Scientist: The target is a DUF2564 domain-containing protein from Paenibacillaceae, or possibly one domain of it: MPNKYDSSLQSQNPISQAQNAVKTARNAVSQAMSHPSDQSVEQAEQSLQHAERAVEQAGLSLNQQPVELAEAMLEEQQNRLSSLLNSEQWEQREE

The starting design is a 64-residue minibinder: SIRAILDRALREARAAGLSYNEYMNAGEEIYAEYYREYGPNSRAVDEGMDAYIEYIAEVDRLNQ

Predicted starting complex, target first:
């Protein structure tokens, strides 16, 4: 079936949407860790919230094998941001 | 490259007449092994994520 909106329509798959959302969150978390600021941390937090919703939607799938991978990848990015927010340098910088 | 490995897996799955779920699991197993082998923040994982997303899109295209 030809598709006029190639990549955007192909992302309708919940597994693909979860992987895309995790990729976006991974990039935002990496940016926040490299250049910590209120703005970069807020962007990372928003991206993680979006990825969490996308992974939740993928979790409704019958095939759980790719869902479990996406969940693990999401958790890794949540932990990365948590480490930044709990770091002594970040807490002192916020002041 | 991970793209070449996934492309080959897709071609082999098509030749074998695998089902949609078998296509999805074949790609996931390759991608998961790749992801676990490299550090989660490495450039290799960035490329693997793109390749896996493209793999999923191709599987969906074939399923339609």
């Amino acid at each position: 079936m030809p598709n006029k909106y190639d990549s955007s329509l192909q992302s309708q798959n919940p597994i693909s949407q979860a992987q895309n959302a995790v990729k976006t969150a991974r990039n935002a978390v990496s940016q926040a860790m490299s250049h910590p600021s209120d703005q970069s941390v807020e962007q990372a937090e928003q991206s993680l919230q979006h990825a969490e919703r996308a992974v939740e939607q993928a979790g409704l799938s019958l095939n759980q094998q790719p869902v479990e991978l996406a969940e693990a990848m999401l958790e890794e990015q949540q932990n990365r941001l948590s480490s930044l927010l709990n770091s002594e340098q970040w807490e002192q910088r916020e002041e | 490259s991970i793209r070449a490995i996934l492309d080959r897996a897709l071609r082999e799955a098509r030749a074998a007449g695998l089902s949609y779920n078998e296509y999805m699991n074949a790609g996931e197993e390759i991608y998961a092994e790749y992801y676990r082998e490299y550090g989660p923040n490495s450039r290799a994982v960035d490329e693997g994520m793109d390749a896996y997303i493209e793999y999923i899109a191709e599987v969906d295209r074939l399923n339609q």

How does it sit on the target?

Colleague: Every structure and binding outcome here is computed from modelled complexes, not measured. The binder uses its second and third helices and the loop between them. On helix 2, E28, Y31, A32 and Y35 cover a strip of the target that includes P66, L69 and M73. On helix 3, M49, Y52, I53 and I56 lie along the target from N13 to K23, while D46 and D50 form salt bridges with target R26 and K23, respectively.

Scientist: What do D50L and Y52I do together on helix 3?

Colleague: That variant ranks far lower than the start. D50 normally pairs with target K23, and Y52 rests against target Q19. Losing both a charge and an aromatic ring may be the cause, but the variant cannot be placed reliably, so its contacts are unknown.

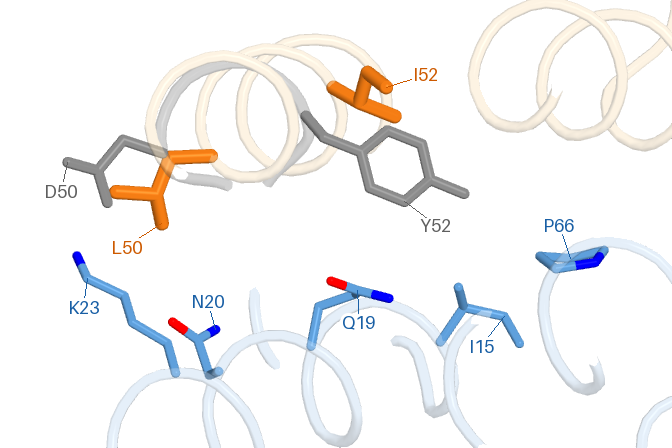
D50L and Y52I are overlaid on the earlier pose, with old side chains gray, new ones orange, and target residues including Q19 and K23 blue. Here and below, any dashes link polar atoms that lie close in one sampled model; the text follows the consensus of the predictions, so the two can differ.

Scientist: What about V45M, early in helix 3?

Colleague: It is a poorer predicted binder than the start. Valine sits against target R26, whereas the longer, more flexible methionine only grazes R26 and M73. Binder Y35 gains contact with target L69, but binder E28 and E29 lose their hydrogen bonds to target Q65.

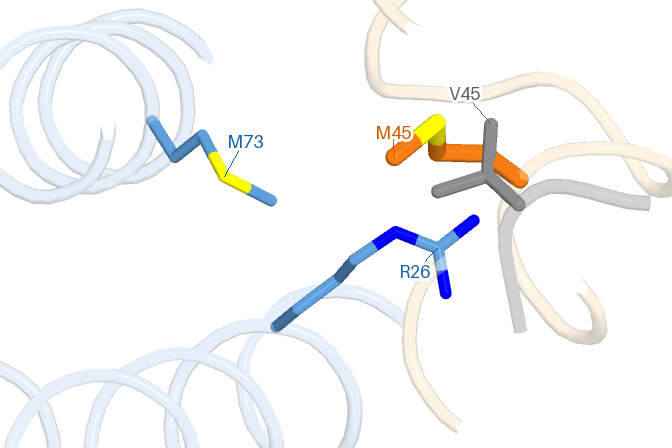
V45M is shown with target R26 and M73.

Scientist: And Y35F on helix 2 with Y52V on helix 3?

Colleague: The pair is computed to be strongly unfavorable, with no dependable pose. Phenylalanine lacks the hydroxyl that Y35 offers target E76, and valine removes the ring beside target Q19. Either loss could matter.

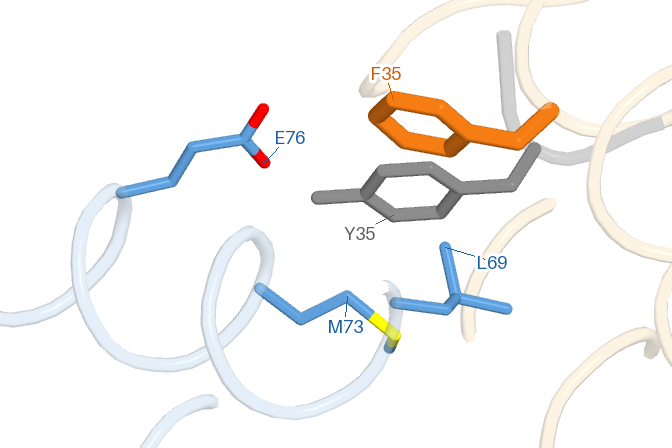
Y35F is overlaid on the earlier pose near target L69, M73 and E76.

Scientist: Suppose each of those helices takes a threonine, N25T and I56T?

Colleague: The variant ranks about level with the start, which remains the running best. T25 gives up asparagine's contacts with target N63 and Q65. T56 still touches target I15 and adds hydrogen bonds to S16 and, through the backbone, N13. Elsewhere, new contacts with target P66 and L69 may offset lost hydrogen bonds to Q65 and Q19.

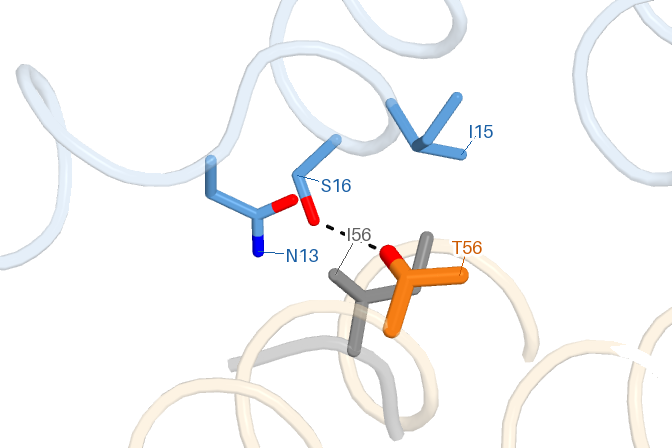
I56T appears with target N13, I15 and S16.

Scientist: How does E29Q on helix 2 fare with D46P on helix 3?

Colleague: The modelled interface deteriorates sharply, leaving the binder's placement uncertain. E29 originally hydrogen-bonds to target Q65, and D46 pairs with target R26. Proline removes that charge and tends to disrupt helices, so it is a plausible cause, though the two mutations are not separated.

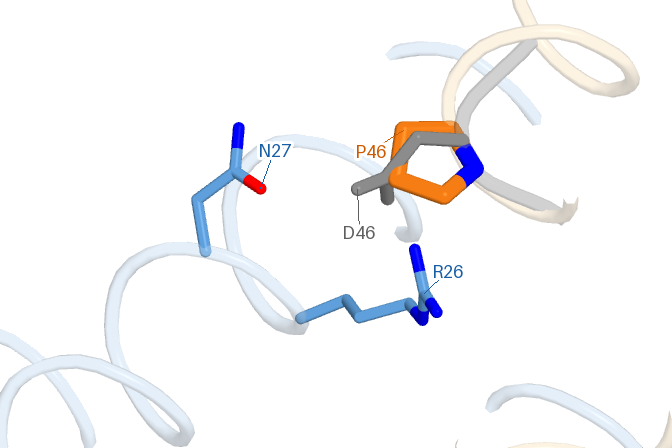
D46P is overlaid on the earlier pose beside target R26 and N27.

Scientist: What if the loop mutation P40S accompanies V45M?

Colleague: This variant ranks higher and becomes the running best, carrying both forward. S40 only brushes target R26, losing the backbone hydrogen bond seen with proline, but M45 now rests against that arginine. Since V45M alone ranks lower, serine makes the difference in this pairing. A more flexible loop may let methionine settle, although a few contacts with target Q65 and R80 disappear.

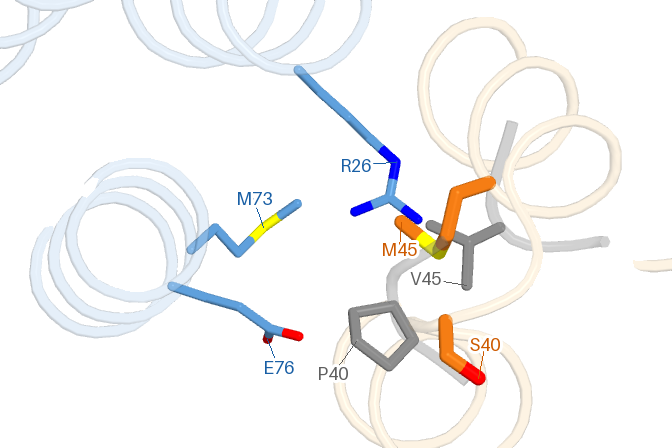
V45M and P40S are shown with target R26, M73 and E76.

Scientist: From there, what comes of A32L on helix 2 and N41H in the loop?

Colleague: They give a much poorer predicted binder, with no trustworthy pose. The small A32 fits against target L69, while N41 has only a marginal contact with target R26. Leucine might crowd that fit, but an effect of histidine cannot be excluded.

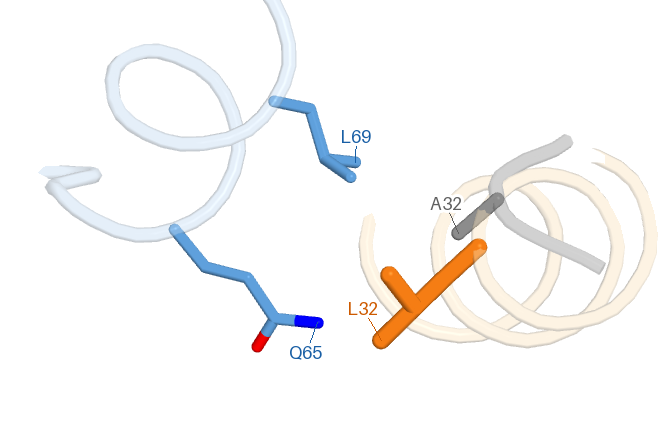
A32L appears beside target Q65 and L69.

Scientist: And I53R alone, in the middle of helix 3?

Colleague: It ranks far below the running best. Isoleucine lies against target Q19 and N20, and with arginine the complex has no reliable arrangement. Even polar residues offer carbon surfaces for packing, which a long, charged side chain may fit poorly.

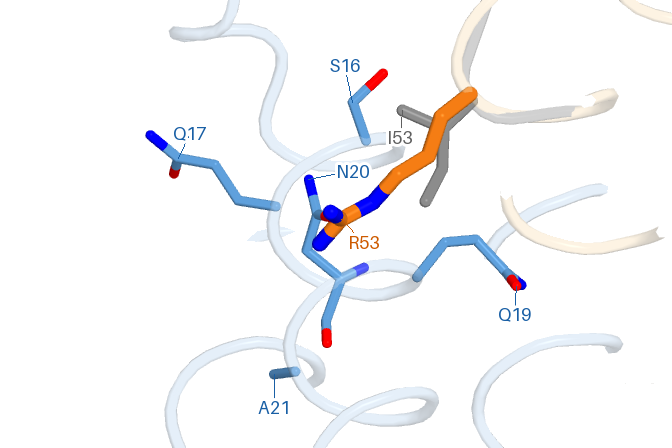
I53R is overlaid on the earlier pose near target S16, Q19 and N20.

Scientist: How does the loop respond to G39W and S40D?

Colleague: The ranking is essentially unchanged, so neither is kept. Tryptophan trades glycine's backbone hydrogen bond to target R26 for packing against target E76. D40 loses serine's faint contact with R26, and binder E28 loses its hydrogen bond to target Q65. The loop seems to have room for bulk.

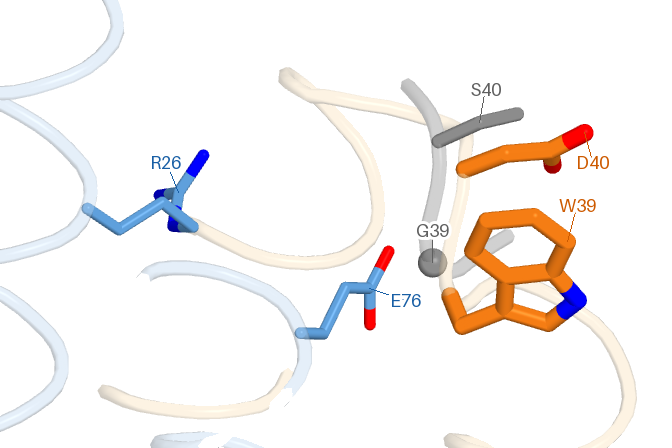
G39W and S40D are shown with target R26 and E76.

Scientist: What about I53D with D60E, both on helix 3?

Colleague: That combination is computed to be highly unfavorable, and its contacts cannot be assigned. Aspartate puts a short, charged group where isoleucine meets target Q19 and N20, and burying a charge is costly. Glutamate lengthens the side chain that hydrogen-bonds to target N13, which could also contribute.

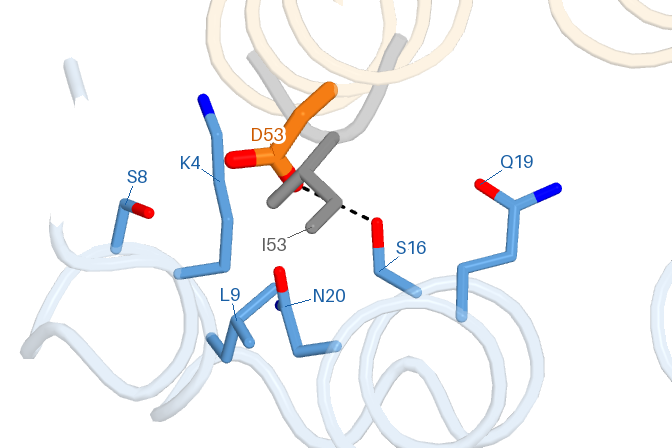
I53D is drawn with target residues including S16, Q19 and N20.

Scientist: And M49W with I53E, one helical turn apart?

Colleague: The modelled interface deteriorates greatly, and no clear pose emerges. M49 normally nestles among target V22, K23 and M73, where a rigid tryptophan may not fit. Glutamate also replaces the hydrophobic contact with target Q19 and N20, so either mutation could be responsible.

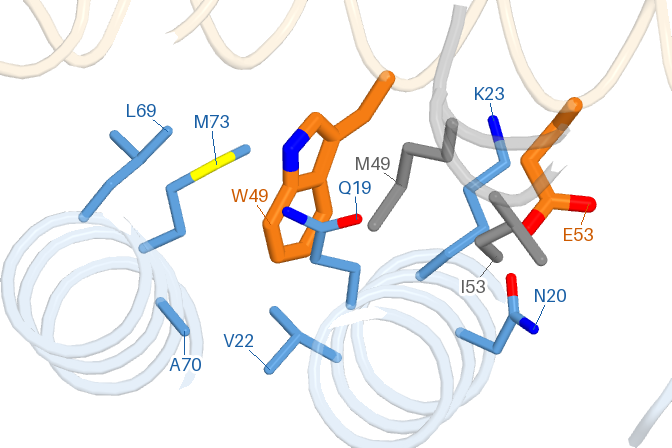
M49W and I53E appear with target residues including Q19, N20, V22, K23 and M73.

Scientist: What does I53F do by itself?

Colleague: It makes a far poorer predicted binder, again without a credible placement. Phenylalanine is hydrophobic too, so that property alone seems insufficient. The surface at target Q19 and N20 probably suits isoleucine's compact, branched shape.

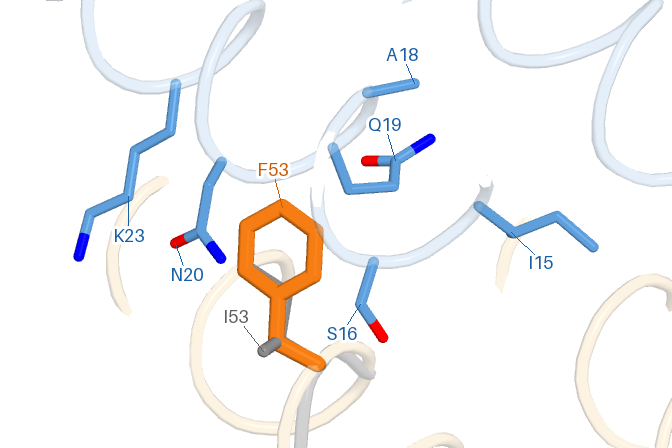
I53F is overlaid on the earlier pose near target S16, Q19, N20 and K23.

Scientist: Back in the loop, how does G39K fare?

Colleague: It is computed to be favorable and joins the running best. Glycine's backbone hydrogen bond to target R26 gives way to a glancing contact with target E76. Lysine may be attracted to that acid, but no salt bridge appears, and the contacts do not really explain the gain.

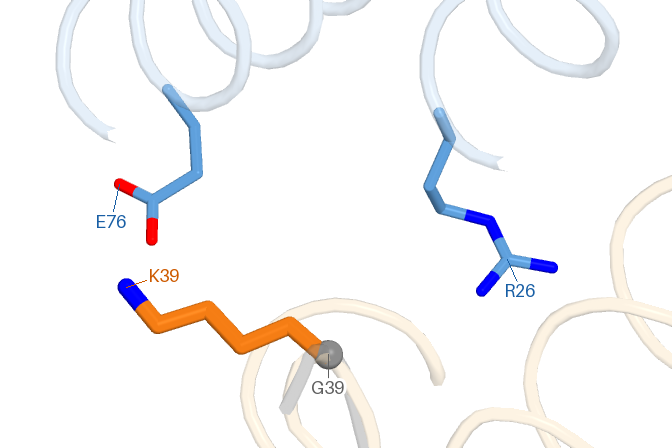
G39K is shown with target R26 and E76.

Scientist: What about S42D and R43E, at the start of helix 3?

Colleague: The modelled interface improves, and both are carried forward. Serine scarcely reaches target R26, whereas D42 forms a salt bridge with it. Binder position 43 has no lasting target contact before or after. The bridge is a plausible explanation, but acidic residues also tend to stabilize a helix's first turn, so either mutation may contribute.

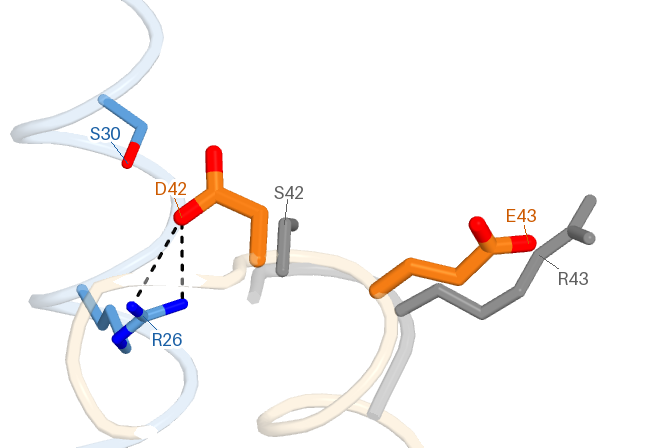
S42D and R43E appear with target R26 and S30.

Scientist: Suppose helices 2 and 3 each take a leucine, A32L and M49L?

Colleague: The variant ranks much lower. Despite its size, L32 hardly meets target L69, which alanine packs against. L49 keeps target K23 and M73 but loses V22. Binder M24 gains target I15, while hydrogen bonds to target Q65 and Q19 vanish. Both variants containing A32L fall sharply, which suggests crowding, though neither isolates it.

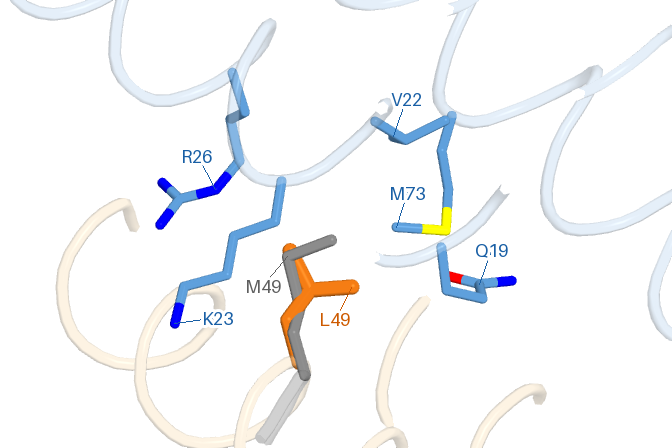
M49L is shown among target Q19, V22, K23, R26 and M73.

Scientist: And Y20Q on helix 2 with D50E on helix 3?

Colleague: That is a poorer predicted binder. Glutamine loses tyrosine's light touch on target N13. E50 keeps the negative charge but only skims target K23, and the salt bridge is gone. Side-chain length may therefore matter here along with charge.

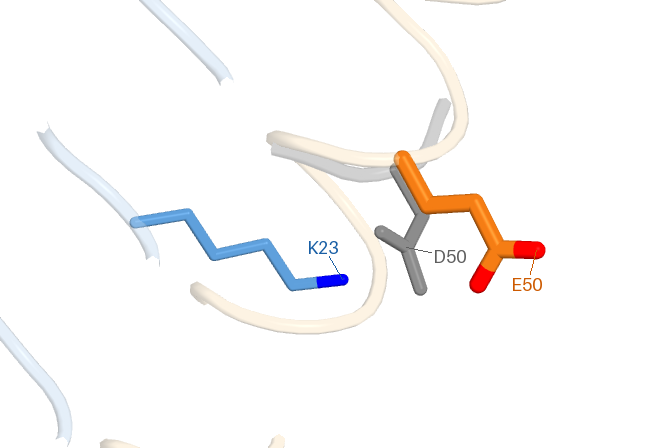
D50E appears beside target K23.

Scientist: What comes of S40A in the loop with I53N on helix 3?

Colleague: Together they are computed to be very unfavorable. Alanine brushes target R26 much as serine does. N53 replaces isoleucine's packing against target Q19 and N20 with hydrogen bonds to S16 and N20, while binder N25 and E28 lose hydrogen bonds to target N63 and Q65, respectively. The new polar contacts may not repay the lost packing, which fits the other variants at position 53, though S40A could share the blame.

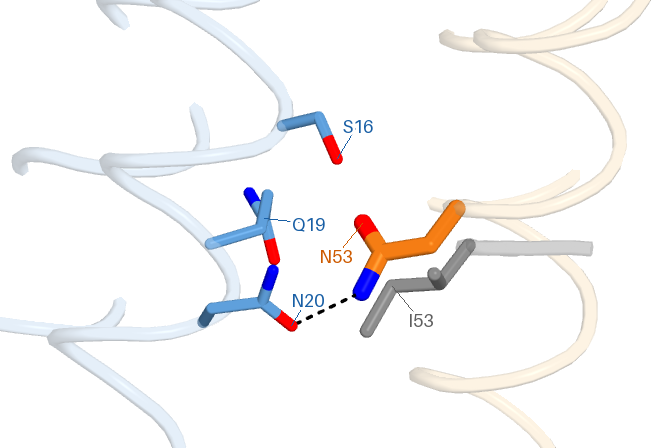
I53N is shown with target S16, Q19 and N20.

Scientist: What happens with I56L, farther along helix 3?

Colleague: The modelled interface deteriorates. Leucine retains target I15 and S16 but loses N13. Binder M24 and D60 gain contacts nearby, while binder N25 stops packing against target Q65. Threonine, tolerated earlier alongside N25T, branches next to the backbone as isoleucine does, so that shape may suit the site.

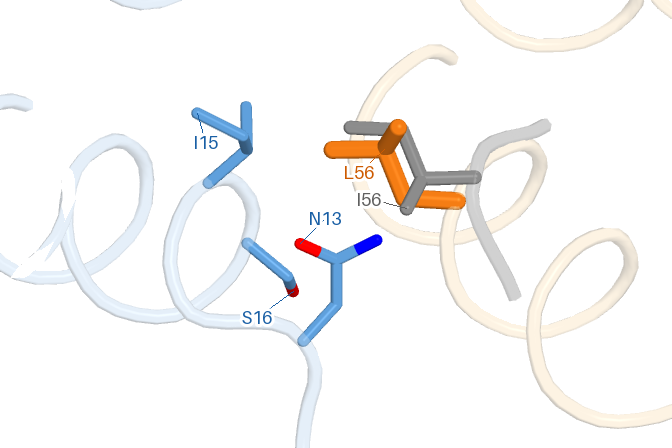
I56L appears with target N13, I15 and S16.

Scientist: And Y35V on helix 2 with Q64E at the binder's C-terminus?

Colleague: The variant ranks lower than the running best. Valine still meets target M73, and binder position 64 makes no lasting target contact either way. Binder N25 and E28, however, lose interactions with target Q65. Tyrosine's bulk may help seat helix 2, but the local contacts do not explain the drop.

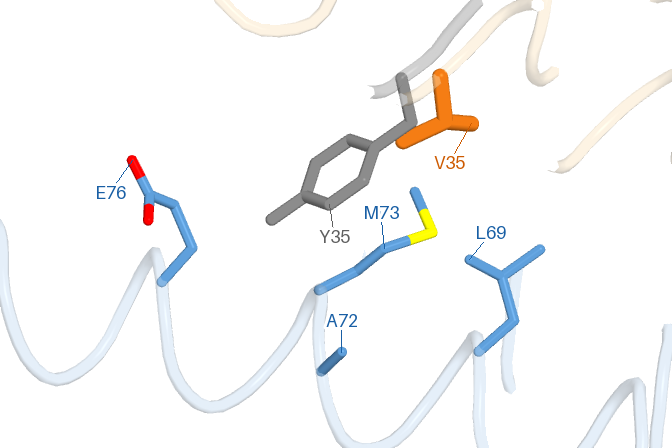
Y35V is shown near target L69, A72, M73 and E76.

Scientist: Which design is best overall?

Colleague: The one carrying G39K, P40S, S42D, R43E and V45M: SIRAILDRALREARAAGLSYNEYMNAGEEIYAEYYREYKSNDEAMDEGMDAYIEYIAEVDRLNQ

It ranks far higher than the start, and its interface is predicted with confidence. In this complex, the backbone of binder K39 hydrogen-bonds to target R26, and binder D46 rests against target K23.

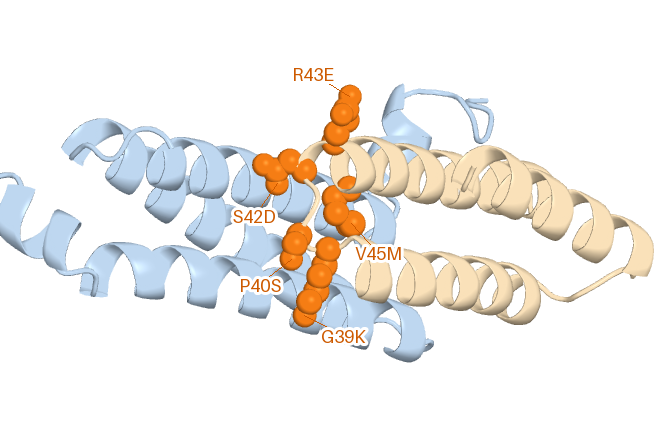
The final complex shows the target in pale blue and the binder in pale orange, with side chains that differ from the start as orange spheres.

Scientist: So what does this target want from a binder?

Colleague: The predictions favor closely fitted packing along helix 3: a flexible methionine at 49 among target V22, K23 and M73, tyrosine at 52 beside target Q19, a beta-branched residue at 56 and, most clearly, isoleucine at 53. Aspartates at 42 and 50 pair with target R26 and K23, respectively. On helix 2, the favored design has a small alanine at 32 between tyrosines at 31 and 35, covering target L69 and M73, with E28 reaching target Q65. The loop is more permissive, favoring lysine at 39, and serine at 40 when methionine occupies 45.

The predictions argue against charged, polar or aromatic replacements at 53 and leucine at 56. Less certainly, because those mutations come in pairs, they also disfavor bulk at 32, proline at 46, and replacing the binder's Y35, M49, D50 or Y52.